Designing a minibinder for a 4Fe-4S dicluster protein

The target is a 4Fe-4S dicluster domain-containing protein from Paeniclostridium sordellii, possibly just one domain of it. All structures and outcomes here come from prediction, not measurement, and real binding may differ.

Target sequence: MIDNLGEKFKSKIKVDCTACKYCIPCPRGVNIPGCFEALNNASMFDDVESVKINMYKFIEENESDASMCIECGKCEAMCPQHINIIDKLKEVKYTFK

Starting binder, 83 residues: QFDAEKYREYLYKNIKTYAEINRFFMRILRKALLENDKEYAKAAAEFVIKMARRIYKEKNTKESYKLEKFATKRGRKVLKFVN

In silico complex, binder last:
């Protein structure tokens, strides 16, 4: 039986974001790398509420959270990882509602 | 080998808010878990816990207390997986 720590946590990653920031600036000010770090952390540690309070709430207070997205697509054109950023931001919004 | 001195120096020079510190620590833990290297992950978790406690001791604010509790919980979870 193979015990692989990295593979266990890799399956919990929701978004393969490298935080390269090529999607910044967003026209509506969405902190896309920050939103994705929060989403991945909540999933990897199975702890949505703590992440909401300790990470995502600050993004909301800066008016840079997923709810600011207008689905313009600029970020997706710039992303070298080819992330479906709009769909993933909808997941972020749902996760931390 | 996890380079604790490099991360500590970067933190104190470049990071100014508790939100930035939290993101920095979570990125360190995420990277460490993805390397599939138990000793690296152990060192990263110990660093995050130690630094979170140091920041709380230095600042002694509600925000630094929340940082310490949040980071310690995640660091300890990583330690349990590597032990």
């Amino acid at each position: 039986m193979i015990d692989n720590l990295g593979e266990k946590f890799k399956s919990k990653i929701k978004v393969d974001c490298t935080a390269c920031k090529y999607c910044i600036p967003c026209p509506r000010g969405v902190n896309i790398p920050g939103c994705f770090e929060a989403l991945n952390n909540a999933s990897m540690f199975d702890d949505v509420e703590s992440v909401k309070i300790n990470m995502y709430k600050f993004i909301e207070e800066n008016e840079s959270d997923a709810s600011m997205c207008i689905e313009c697509g600029k970020c997706e054109a710039m992303c070298p990882q080819h992330i479906n950023i709009i769909d993933k931001l909808k997941e972020v919004k749902y996760t931390f509602k | 080998q996890f380079d604790a001195e490099k991360y500590r120096e970067y933190l104190y020079k470049n990071i100014k808010t508790y939100a930035e510190i939290n993101r920095f620590f979570m990125r360190i833990l995420r990277k460490a878990l993805l390397e599939n290297d138990k000793e690296y992950a152990k060192a990263a978790a110990e660093f995050v816990i130690k630094m979170a406690r140091r920041i709380y001791k230095e600042k002694n604010t509600k925000e630094s207390y929340k940082l310490e509790k949040f980071a310690t919980k995640r660091g300890r979870k990583v330690l349990k997986f590597v032990n």

The binder meets the target through two helices. On helix 2, L33 rests against target L5, F9 and M44, M26 lies on target N41 and M55, and R30 forms a salt bridge with target E37. On helix 4, R74, K77 and V78 gather around target F45, while K73 and R74 pair with target D47. Each mutant is compared with the parent, meaning the best design so far.

1. Would F81A make the binder better? Result: probably not; predicted binding looks unchanged. On helix 4, F81 touches target L5, K8 and F9, while alanine keeps only F9. The ring's extra contacts seem to add little. The parent stays.

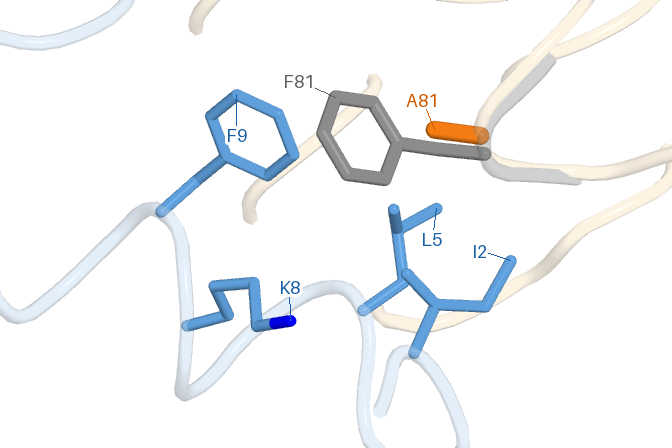
Binder F81A beside target L5, K8 and F9, with the old side chain gray, the new one orange and target residues blue. Dashes in these pictures mark polar contacts in a single prediction; the text goes by what most predictions agree on, which may be fewer bonds.

2. In the model, do R27E, N36Q and F70Y together tighten or loosen the complex? Result: neither. Binder position 27, on helix 2, loses a marginal contact, and loop position 36 still touches target G6. On helix 4, F70 covers target S50, V51, N54 and M55, but tyrosine keeps only S50. Binder R23 gains a salt bridge to target E37 while R74 loses its own to target D47, so effects may cancel. None is kept.

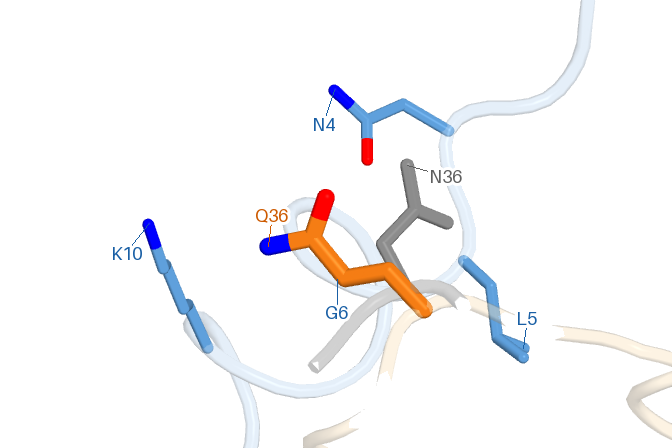
Binder N36Q near target N4, L5, G6 and K10.

3. Does L33E leave predicted binding unchanged? Result: no, it goes down. Leucine sits against target L5, F9 and M44, and with glutamate the model cannot place the binder reliably. Burying a charge in this greasy patch is probably costly. Leucine stays.

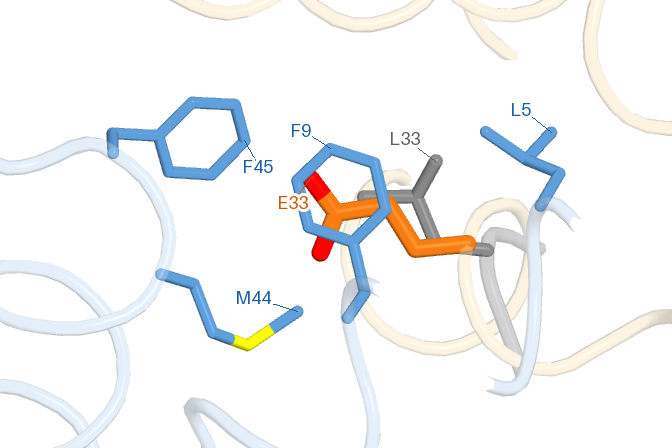
Binder L33E, laid onto the parent's pose, by target L5, F9, M44 and F45.

4. Is the Y12R mutant predicted to bind worse than the parent? Result: no, it is better. Neither side chain at this helix 1 position makes lasting contact with the target, and the salt bridge from binder K73 to target D47 is lost, so the contacts do not explain the gain. This mutant becomes the parent.

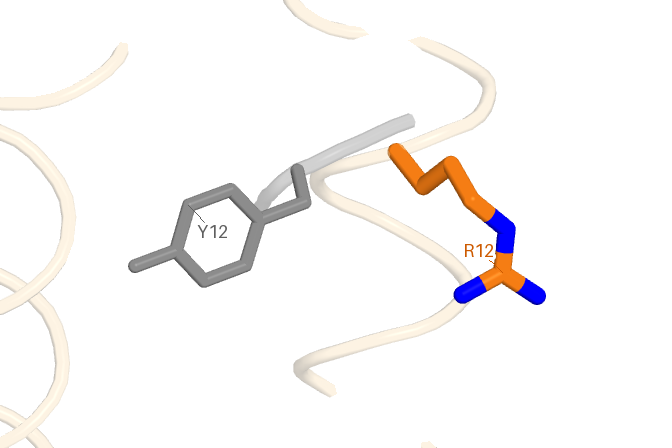
Binder Y12R, with no target residue close enough to show.

5. Would L33I make the binder better? Result: probably not; predicted binding looks worse. In this parent, leucine reaches target L5, F9, M44 and F45, whereas isoleucine reaches only F9. Both are hydrophobic, but isoleucine branches nearer the backbone, which suggests that shape matters too. The substitution is dropped.

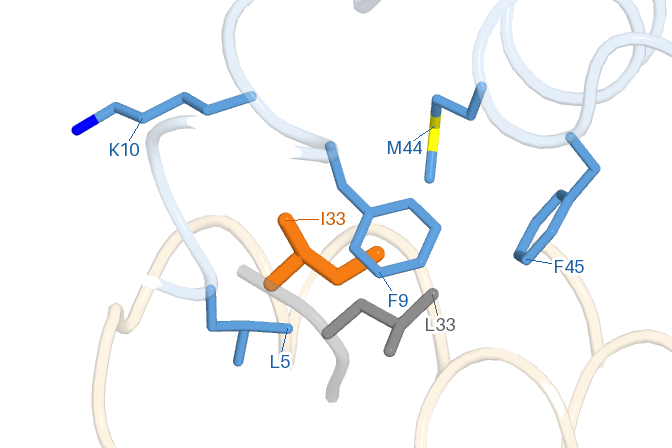
Binder L33I among target L5, F9, M44 and F45.

6. In the model, does R23S tighten or loosen the complex? Result: it tightens it greatly. The helix 2 arginine only grazes target N31, G34, E37, M55 and I59, and serine grazes G34, E37 and M55. Nearby, binder Y18, A19 and N22 gain contacts with target F58, I59 and M55, respectively. Removing a bulky side chain may let the helix settle closer. R23S joins Y12R in the parent.

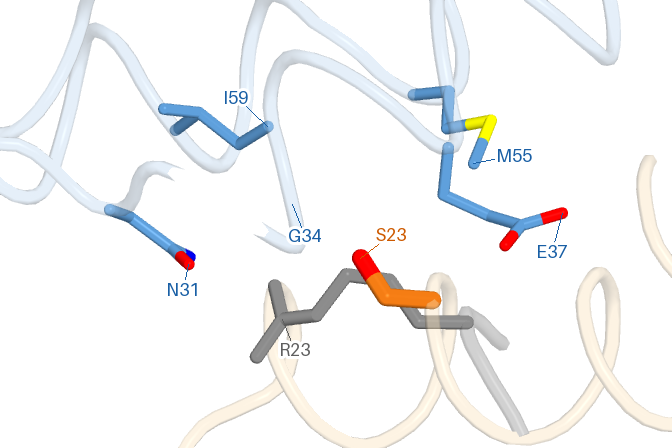
Binder R23S facing target N31, G34, E37, M55 and I59.

7. Does A19Y leave predicted binding unchanged? Result: no, it falls sharply. Like alanine, tyrosine touches target F58 and I59, but binder Y18 and N22 both lose target F58, and N22 also loses target M55. The large ring plausibly props this end of helix 2 away. Alanine stays.

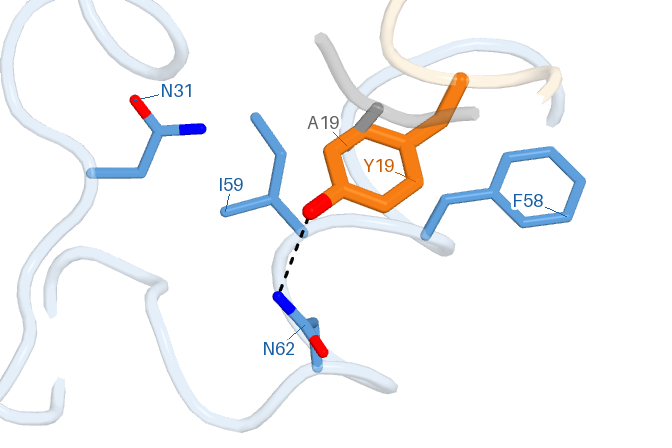
Binder A19Y beside target F58 and I59.

8. Is the mutant carrying L33V, L34S and E63V predicted to bind worse than the parent? Result: yes. On helix 2, valine keeps target L5 and F9 but loses M44, and serine trades leucine's packing on target F9 and K10 for faint contact with K10 and I13. On helix 4, position 63 loses target F58. Thinner hydrophobic packing is a likely cause, though no single substitution can be blamed. All are dropped.

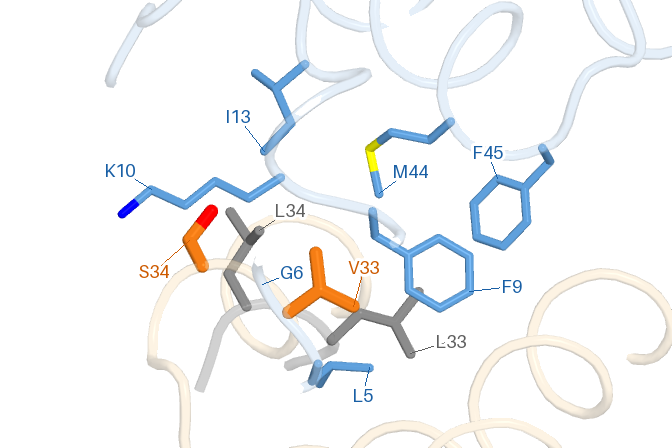
Binder L33V and L34S near target L5, F9, K10, I13 and M44.

9. Would L34R make the binder better? Result: probably not; predicted binding looks far worse. Leucine lies against target F9 and K10, and the arginine mutant finds no dependable binding position. A positive charge probably suits neither the aromatic ring nor the lysine. The parent stays.

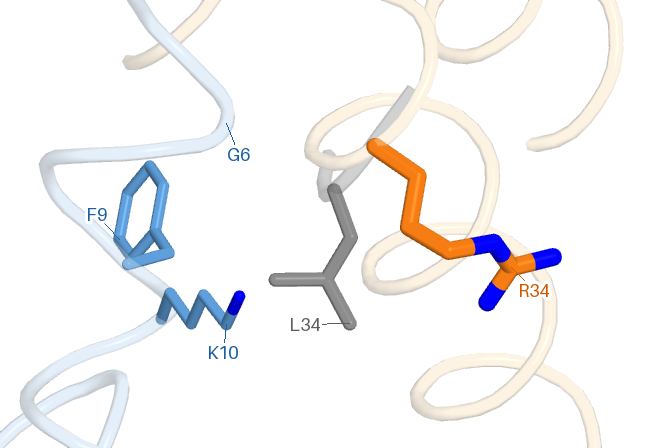
Binder L34R, laid onto the parent's pose, by target G6, F9 and K10.

10. In the model, do K6R, Y18E and R74M together tighten or loosen the complex? Result: they tighten it greatly. Binder position 6, on helix 1, stays clear of the target, and position 18, on helix 2, loses target F58. Methionine at 74 gives up arginine's hydrogen bond to target N41 and salt bridge to D47, but packs against F45 and D47. Binder M26 and L29 now reach target F45 too, and S23 hydrogen-bonds to target E37. A more hydrophobic rim around target F45 may explain the gain, but the credit cannot be divided. All three carry forward.

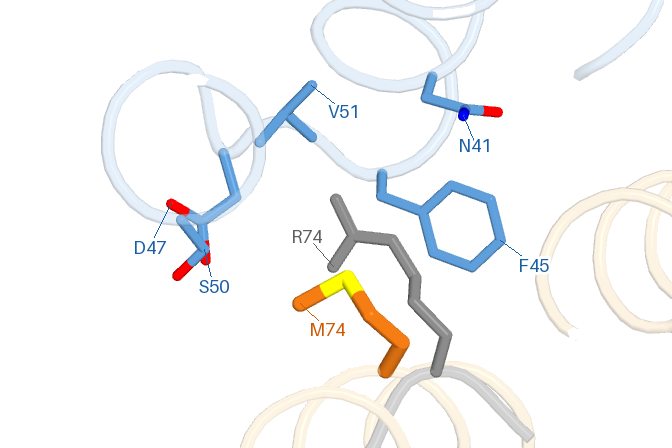
Binder R74M beside target N41, F45 and D47.

11. Do N22M, L33N and F81L together leave predicted binding unchanged? Result: no, it drops steeply. The binder shifts. At 22, a hydrogen bond to the backbone of target N54 gives way to packing on F45, S50 and V51. Binder N33 keeps target F9 but loses F45, and L81 moves from target F9 to K8 and M44. The loss fits the other substitutions at 33, though any of the three may contribute. None is kept.

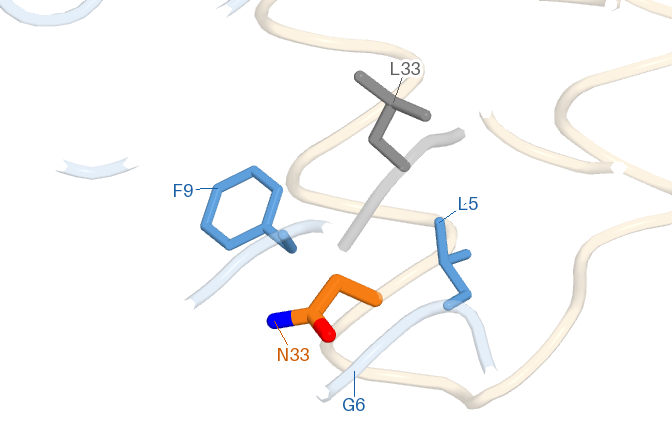
Binder L33N near target L5, G6 and F9, with the parent laid onto the new pose.

12. Is the M74L mutant predicted to bind worse than the parent? Result: yes. Leucine keeps target F45 but loses D47, and binder K77 stops packing on target F45. Methionine's longer, flexible chain seems to span this spot better, so it stays.

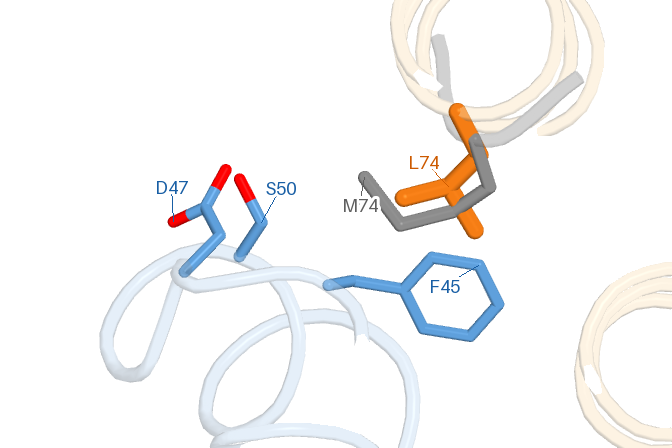
Binder M74L next to target F45 and D47.

13. Would N36D make the binder better? Result: probably not; predicted binding looks about the same. The loop asparagine touches target N4. Aspartate hydrogen-bonds to the backbone of target L5 and G6, but sits near the negative target D3, so repulsion may offset the new bonds. The parent stays.

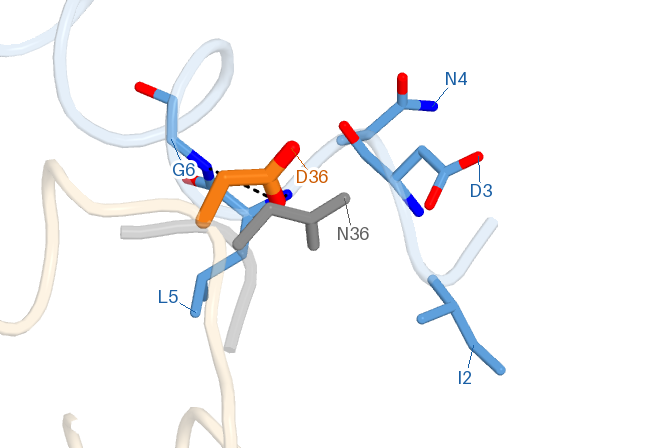
Binder N36D near target D3, N4, L5 and G6.

14. In the model, does F81A tighten or loosen the current parent's complex? Result: neither. Phenylalanine now touches only target F9, and so does alanine. The ring again seems dispensable, but with no gain the substitution is not kept.

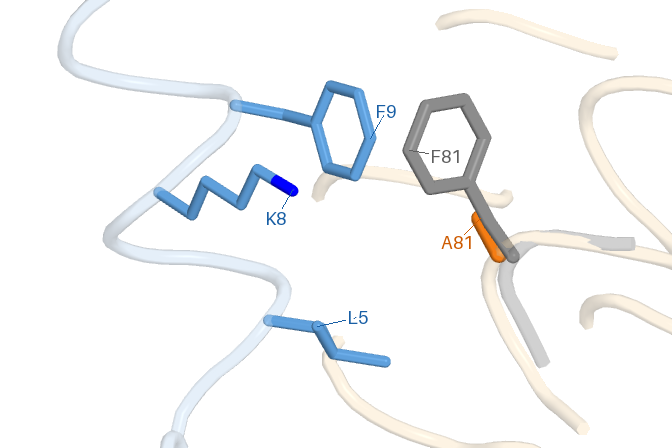
Binder F81A beside target L5, K8 and F9.

15. Does M26F leave predicted binding unchanged? Result: no, it goes far down. Phenylalanine keeps methionine's contacts with target N41, F45 and M55 and adds V51. However, the hydrogen bonds from binder S23 to target E37 and from binder R30 to target N41 disappear. A rigid ring may crowd a space that methionine bends to fit. Methionine stays.

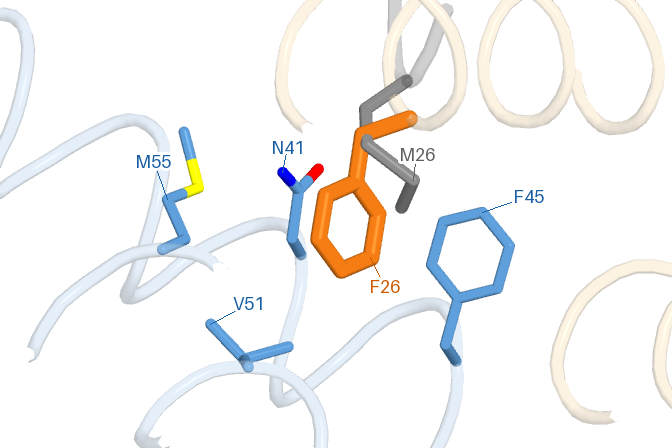
Binder M26F among target N41, F45, V51 and M55.

16. Is the E63D mutant predicted to bind worse than the parent? Result: no, it is about equivalent. Neither acid holds a contact with the target, so shortening this side chain probably matters little. The parent stays.

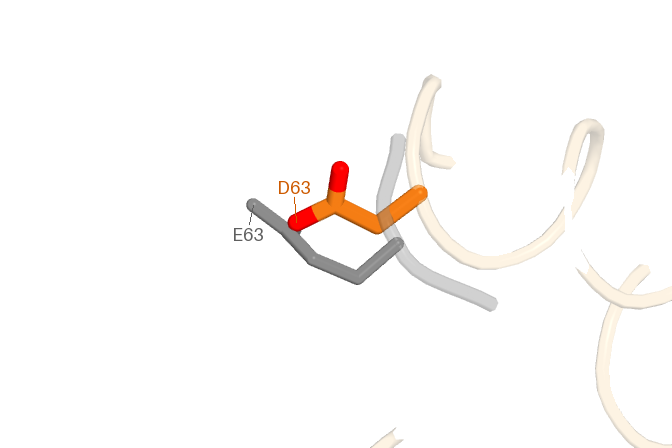
Binder E63D, with no target residue close enough to show.

The best design overall is mutant 10, carrying K6R, Y12R, Y18E, R23S and R74M. It is predicted to bind far better than the starting design, with a confidently modelled interface.

Final binder: QFDAERYREYLRKNIKTEAEINSFFMRILRKALLENDKEYAKAAAEFVIKMARRIYKEKNTKESYKLEKFATKMGRKVLKFVN

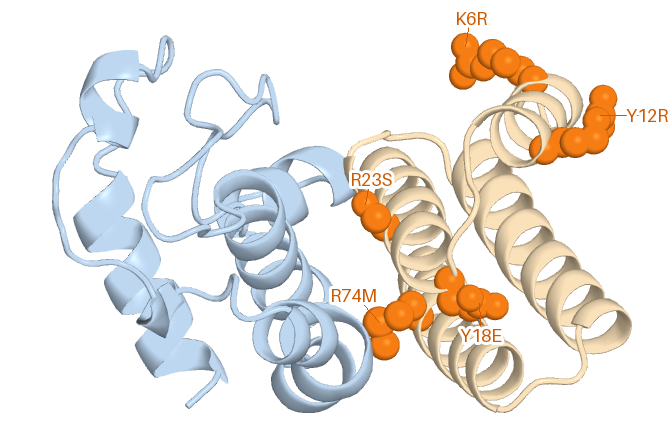
The final complex, with the target pale blue, the binder pale orange and side chains that differ from the start as orange spheres.

What does this target want? The predictions favor well-fitted hydrophobic side chains around target F9, M44 and F45: leucine at binder positions 33 and 34, and flexible methionine at 26 and 74, supported by L29 and V78. They favor small residues at binder 19 and 23, where helix 2 passes target F58 and E37.

Polar contacts frame this core, though most are not tested individually. Binder S23 and R30 engage target E37, binder K73 pairs with target D47, and binder N22 and K77 bond to the backbone of target N54 and F45. Binder positions 36, 63 and 81 tolerate the single substitutions tried.

The predictions disfavor charge at binder 33 or 34, large rings at 19 or 26, and even the modest swaps L33I and M74L. On this surface, fit appears to count for more than added bulk.